The target, a DUF4426 domain-containing protein from Gammaproteobacteria: MNPAPVTRKLAGVMLALVLCQFGQAEQSVEVGGYTVHYSVVPSTFLQPSVAARHNIVRANNRAVITIAARHERSMKPPSQISGSFTNLLSQKIALEFKQIVEGDARYFIAAFLYTSEEPLTFRIQLHLADGPKSVTFKQAVYAL

The starting design, a 72-residue minibinder: SEPSRISIAQLVAIIEIVAALRKGDIDEARRLLEEHRRSGRRPLTKEDFEDYLDHQPDPEIARKYLKDLFGQ

Folding the sequences together gives this model.
Amino acid sequence: MNPAPVTRKLAGVMLALVLCQFGQAEQSVEVGGYTVHYSVVPSTFLQPSVAARHNIVRANNRAVITIAARHERSMKPPSQISGSFTNLLSQKIALEFKQIVEGDARYFIAAFLYTSEEPLTFRIQLHLADGPKSVTFKQAVYAL
Amino acid sequence: SEPSRISIAQLVAIIEIVAALRKGDIDEARRLLEEHRRSGRRPLTKEDFEDYLDHQPDPEIARKYLKDLFGQ
Repeated sequence: MNPAPVTRKLAGVMLALVLCQFGQAEQSVEVGGYTVHYSVVPSTFLQPSVAARHNIVRANNRAVITIAARHERSMKPPSQISGSFTNLLSQKIALEFKQIVEGDARYFIAAFLYTSEEPLTFRIQLHLADGPKSVTFKQAVYAL
Repeated sequence: SEPSRISIAQLVAIIEIVAALRKGDIDEARRLLEEHRRSGRRPLTKEDFEDYLDHQPDPEIARKYLKDLFGQ
């Protein structure tokens, strides 16, 4: 039996990731051994048939947040994602995430109403292999 | 401008590639782009990335490295 496989992986990954992980502007975060990518786009960015398939209304006042998590040595996605955002008036709006499965890929997506360029604070909870983790970030949506 | 015509899988690929570009990790960006090409979906173009970046804050770093990704 190999007694310490986790220790060897941890040493190599920690050195590389520590040097690269101080910027939240990169729209990703390292948590629980996963790299969690998050992005917000206007709903009109999606192909009409894709939006319709997932019951997403394409409109100038609607946006979509997308979350994808990769583990460097595992292909298992988060089992569940929940979250909310707050606006500048401190109103808290719940996000209703849907799991999207396309081939071997699994993503989480939620649509919401927004005002162009209003900064929003997102709080996302992910249920990862080693338990629940939280990610907080600020982002505005640019409608053009 | 015309709305983009992408799938969720294409959007996620763009998100991940742009994240690599913003870190300056062009090799990772190329690896992810090639991974998408092997999926059999429509190949991502430079225009797909430019359209995405029009909706993102602080796109300049990613745009800078985008030319290296597509050989310009």

The site combined a face of the target's strands, including H37, S39, V41, T66, R70 and Y107, with the neighboring stretch from P42 to H54. The binder's first helix lay across these strands, while its third helix and the loop after it reached target F45, Q27 and Y142. All the complexes were computer models, so every structure and outcome described here was predicted rather than measured. Each mutant was compared with its parent, the best design up to that point.

The I6F mutant outperformed the starting design in silico and became the parent. In the binder's opening loop, I6 had rested against target F45 and formed a backbone hydrogen bond with target Q47. Phenylalanine kept these interactions and added a backbone hydrogen bond to F45. The ring may have seated the loop so that the two backbones paired more closely.

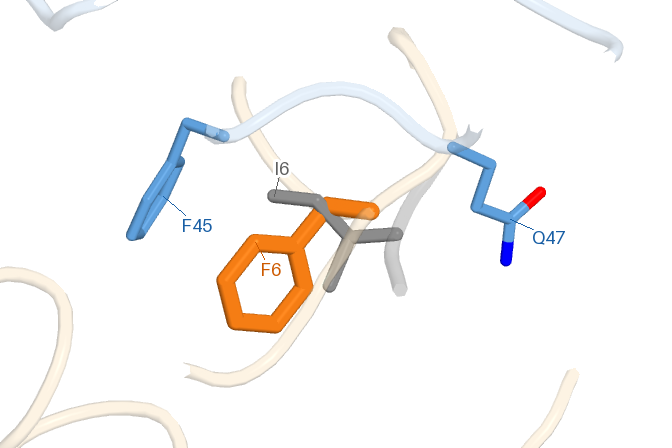
I6F beside target F45 and Q47, with the old side chain in gray, the new one in orange and target residues in blue. Here and below, any dashes link polar atoms that lie close in one sampled model; only those that persist from model to model count as bonds in the text.

R22Y, late in the first helix, left the predicted likelihood of binding about the same and was set aside. The arginine had hydrogen-bonded to target Q27, whereas the tyrosine only grazed target A25 and E26. That hydrogen bond seemed dispensable.

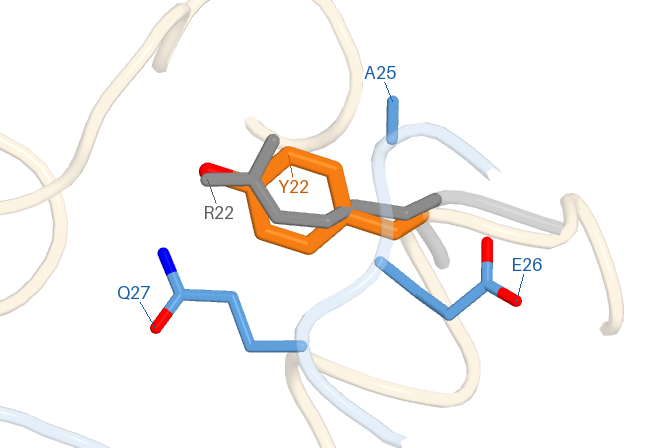
R22Y near target A25, E26 and Q27.

The Q56L mutant was less likely to bind, by the model, and was rejected. From the loop after the third helix, Q56 had hydrogen-bonded to target Q27 and the backbone of target V40. Leucine still touched Q27, but its hydrocarbon side chain could form neither bond, and binder P57 lost contact with target Q139. A new hydrogen bond from binder Y52 to Q27 apparently did not compensate.

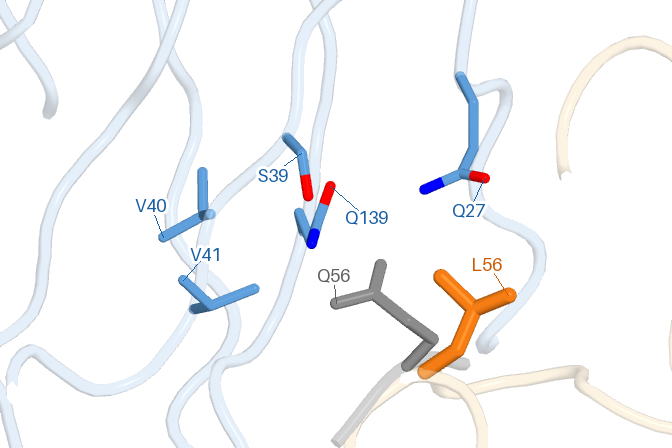
Q56L with target Q27, V40 and Q139.

With Y52R, the design underperformed badly in silico and was dropped. Y52, in the third helix, had lain against target V41 and F45 while hydrogen-bonding to target S39. The mutant could not be placed reliably on the target, so its contacts were unknown. A flexible, charged arginine was probably a poor substitute for a ring on this largely nonpolar patch.

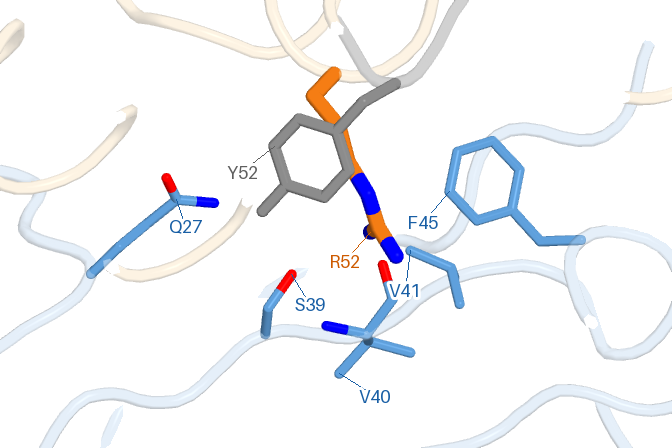
Y52R, laid onto the parent's pose, near target S39, V41 and F45.

E16D made no appreciable difference in silico, and the parent stayed. The glutamate, in the first helix, had formed a salt bridge with target R70 and leaned against both R70 and target H37. The shorter aspartate preserved only the salt bridge, so the extra reach of glutamate seemed to contribute little.

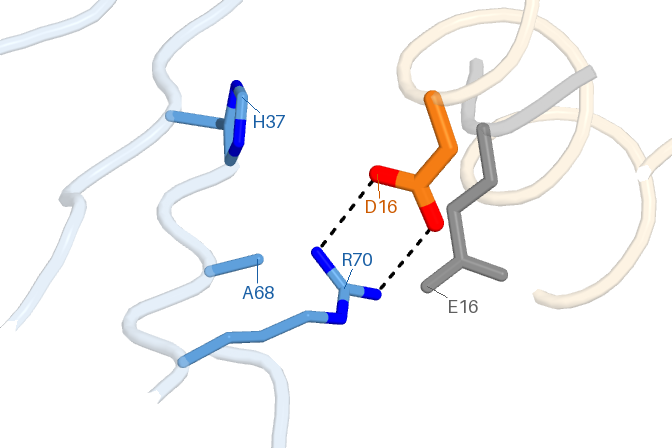
E16D beside target H37 and R70.

The D51Y mutant was more likely to bind, by the model, and took over as parent. The aspartate in the third helix had hardly reached target F45, but tyrosine settled against it. Replacing a carboxylate with an aromatic ring plausibly gave this hydrophobic target residue a more suitable neighbor.

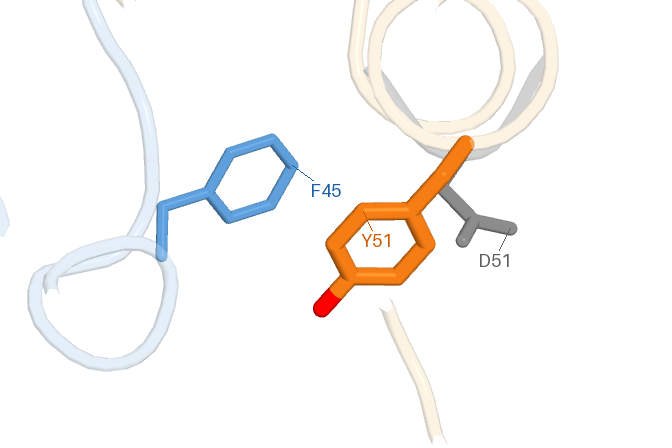
D51Y next to target F45.

L11Y made the design far less likely to bind, by the model, and was discarded. Leucine in the first helix had contacted target V41. Tyrosine touched target S39, V41, F45 and T66 and hydrogen-bonded to S39, but elsewhere binder I8, E16 and H55 lost their packing against target Y107, R70 and F45, respectively. The larger ring may have wedged the surfaces apart, gaining local contacts at the expense of the overall fit.

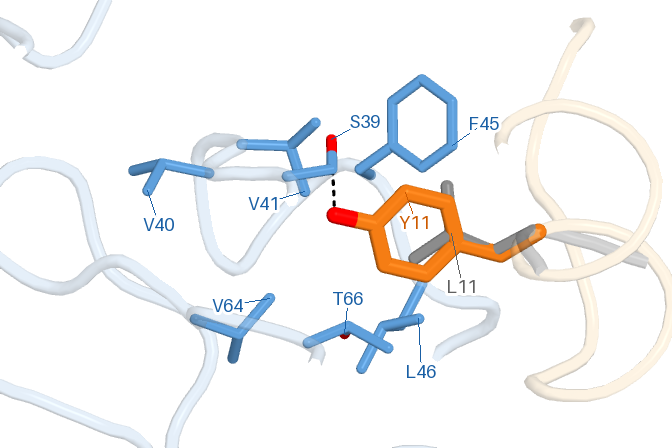
L11Y among target S39, V41, F45 and T66.

The double mutant E16I and R22Y outperformed the parent in silico, and both mutations were carried forward. I16 lay against target H37 and R70, with no charge for a salt bridge, while Y22 rested on target A25. Binder E35 also lost its salt bridge to R70, binder L11 drew away from target V41, and binder R31 came near the like-charged R70.

Since R22Y alone had been neutral in an earlier parent, the isoleucine was the likelier contributor, although it was never tested alone. Nonpolar contact with the histidine ring and the arginine's aliphatic stem may have been worth more than exposed charge pairs.

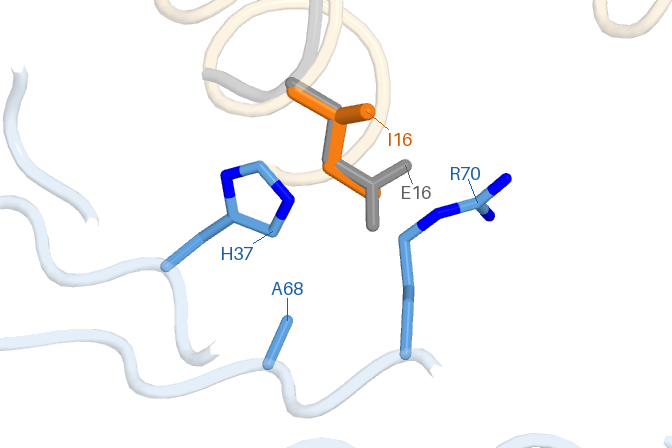
E16I against target H37 and R70.

R5E, in the opening loop, performed on a par with the parent in silico and was not adopted. The arginine had touched target Q47 and sat near the like-charged target R58. Glutamate contacted target Q47 and V50, hydrogen-bonded to target S49 and formed a salt bridge with target R53. Binder S4 and Y51 also gained hydrogen bonds, but binder F6 lost its backbone pairing with target F45 and Q47. The gains and losses may have canceled.

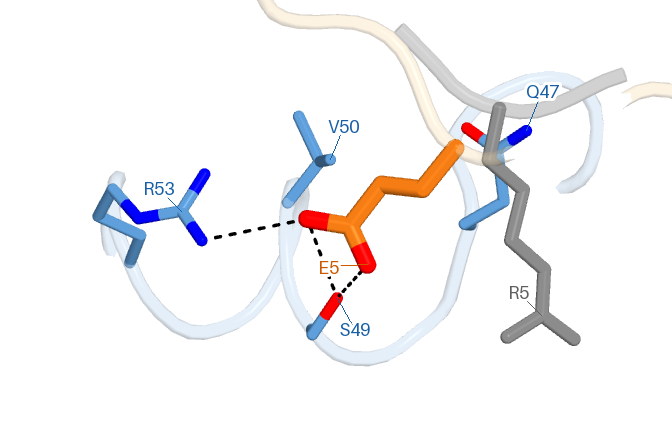
R5E near target Q47, S49, V50 and R53, with the old binder laid onto the new pose.

Combining R5E with I26V again left the design about as likely to bind, by the model, and neither mutation was kept. E5 reached target Q47, S49 and V50, this time without the salt bridge, and binder F6 again lost its backbone pairing. Position 26, in the second helix, had no consistent contact with the target as either isoleucine or valine.

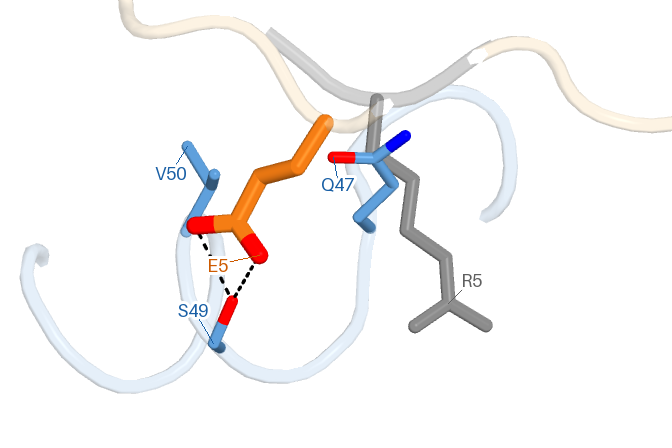
R5E near target Q47, S49 and V50, with the old binder laid onto the new pose.

The A9P mutant roughly matched the parent in silico and did not replace it. Alanine had only brushed target E102 and Y107. Proline made firmer contact with E102, while binder H55 lost touch with target L144. Proline often disrupts helices, but was probably tolerated here because it sat near the start of the first helix, where backbone amides need not donate helical hydrogen bonds.

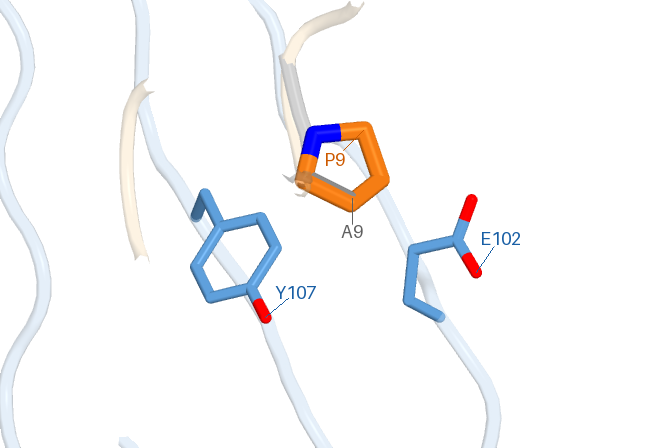
A9P beside target E102 and Y107.

S4H was neutral in silico, leaving the parent in place. Serine and histidine alike had only marginal contact with target F45, suggesting that this part of the opening loop offered a side chain little to grip.

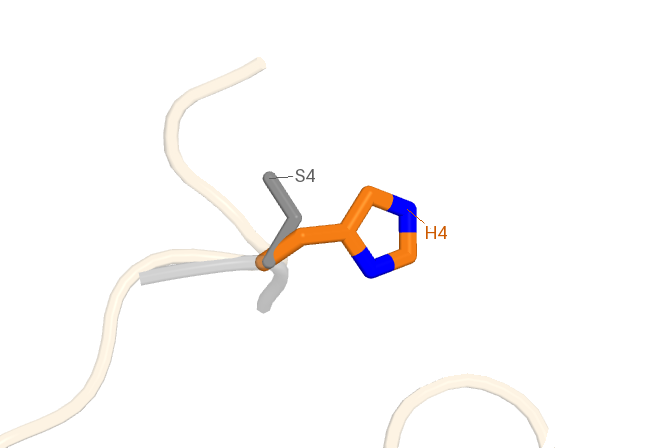
S4H, with no target residue close enough to be drawn.

Together, Y51I and Q56S underperformed by a wide margin in silico and were rejected. Isoleucine still touched target F45, as the tyrosine had. Serine, however, scarcely reached target Q27 and lost the glutamine's hydrogen bonds to Q27 and the target V40 backbone. This agreed with Q56L in suggesting that position 56 needed both length and polarity, though losing the ring at 51 may also have mattered.

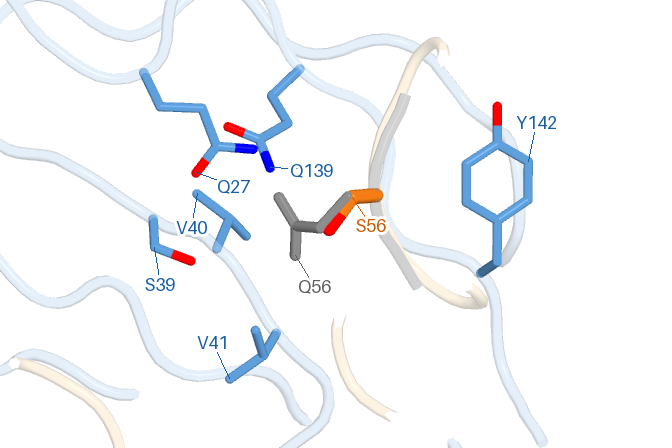
Q56S near target Q27 and V40.

The mutant carrying L11V and Y22I was much less likely to bind, by the model, and was also dropped. In this parent L11 lightly touched target V41, F45, L46 and T66, whereas valine contacted V41. I22 kept the tyrosine's contact with target A25 and added target Q27. These contacts did not explain so large a decline. Valine's smaller size and weaker helix-forming tendency were possible causes, but the mutations were not separated.

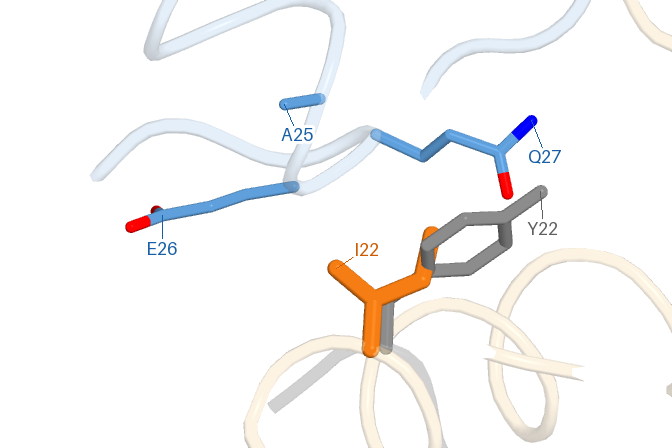
Y22I beside target A25, E26 and Q27.

The triple mutant F6E, Y52F and P57F severely underperformed in silico and was abandoned. No dependable binding arrangement emerged for it. The mutations removed the ring that binder position 6 had held against target F45, the hydroxyl with which Y52 had bonded to target S39, and the loop proline that had contacted target A25, Q139 and Y142. Any of these losses could have contributed.

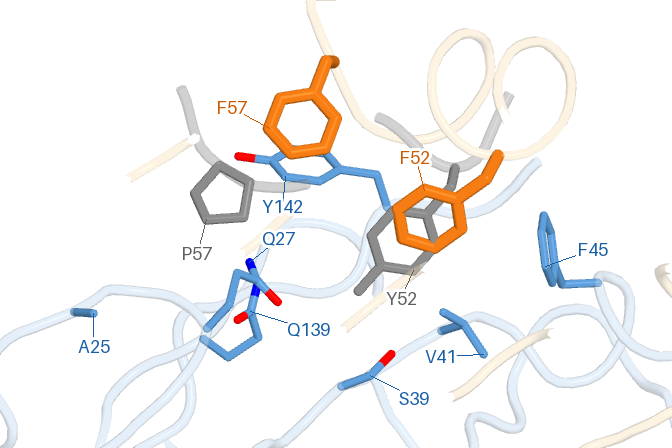
Y52F and P57F with target A25, S39, V41, F45, Q139 and Y142.

With F49I, predicted binding was essentially unchanged, and the parent was retained. Although this position lay in the third helix close to Y51 and Y52, neither side chain made lasting contact with the target.

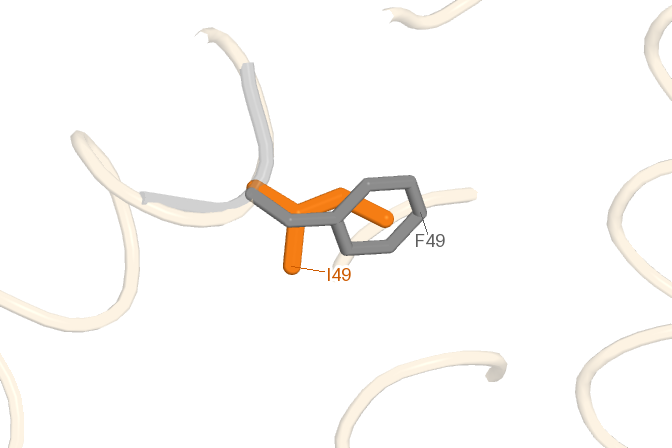
F49I, with no target residue near enough to be shown.

F6Y paired with K23S came out level with the parent in silico and was not taken further. Tyrosine reproduced the phenylalanine's contact with target F45 and its backbone bonds to target F45 and Q47, so either ring seemed to serve. At the end of the first helix, serine gave up only the lysine's faint contact with target S28 and E30.

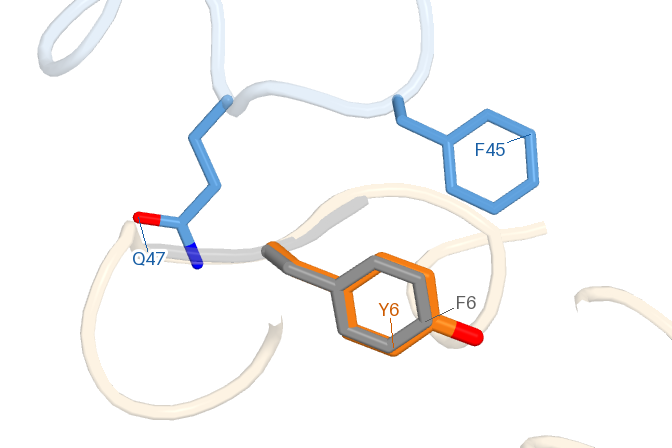
F6Y next to target F45 and Q47.

A mutant combining R5E, A9P and Q10E was more likely to bind, by the model, and became the new parent. This time E5 formed a salt bridge with target R58, replacing the arginine's like-charge encounter, and binder F6 kept its backbone pairing. P9 contacted target E102, while E10, like the glutamine before it, only skimmed target Q47. Binder I8 lost contact with target H54.

R5E and A9P had each been neutral alone, and Q10E was never tried separately, so no single mutation could take the credit. Gaining a favorable charge pair without disturbing the backbone bonds was one plausible explanation.

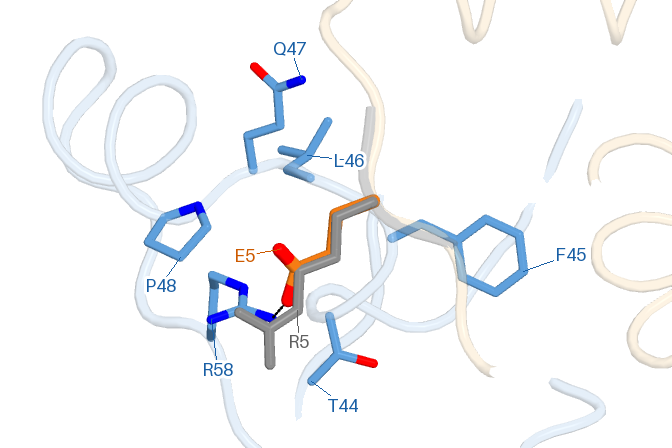
R5E near target F45, Q47 and R58.

A19R underperformed in silico and was not kept. Alanine in the first helix had made only slight contact with target Q27 and H37. Arginine reached target S28 and H37, with a hydrogen bond to S28 and a salt bridge to target E30. These favorable-looking contacts did not account for the decline, although immobilizing a long side chain and stripping water from its charge may have cost more than they returned.

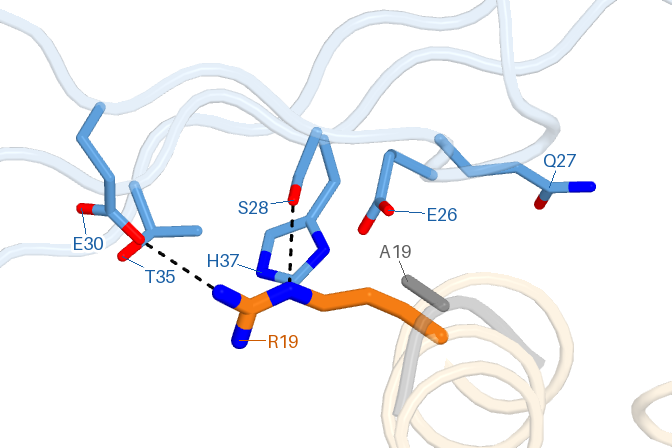
A19R among target S28, E30 and H37.

The best design overall carried R5E, I6F, A9P, Q10E, E16I, R22Y and D51Y. It was far more likely to bind than the starting design, by the model, and its interface was predicted with confidence.

Its sequence: SEPSEFSIPELVAIIIIVAALYKGDIDEARRLLEEHRRSGRRPLTKEDFEYYLDHQPDPEIARKYLKDLFGQ

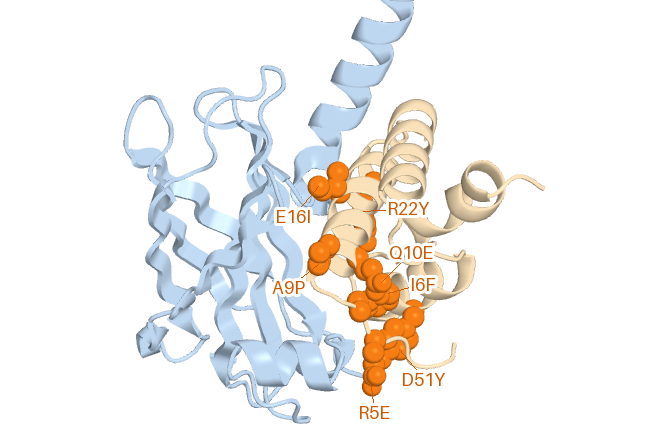
The final complex, with the target in pale blue, the binder in pale orange and the side chains that differ from the start as orange spheres.

For this target, the predictions favored aromatic side chains around target F45: phenylalanine or tyrosine at binder position 6, with its backbone paired to target F45 and Q47, and tyrosine at 51 and 52, the latter also hydrogen-bonding to target S39. Binder H55 and P57 extended this surface toward target Y142. Position 56 was best served by glutamine, long and polar enough to bond with target Q27 and the V40 backbone.

Along the binder's first helix, the predictions favored nonpolar contacts from I8, V12 and I15, with leucine retained at 11 and a small residue at 19. Isoleucine at 16, facing target H37 and R70, and glutamate at 5, facing target R58, were favored only as parts of combinations. The substitutions to avoid were arginine at 52 or 19, a bulky ring at 11, and leucine or probably serine at 56, even where the new side chain made additional contacts of its own.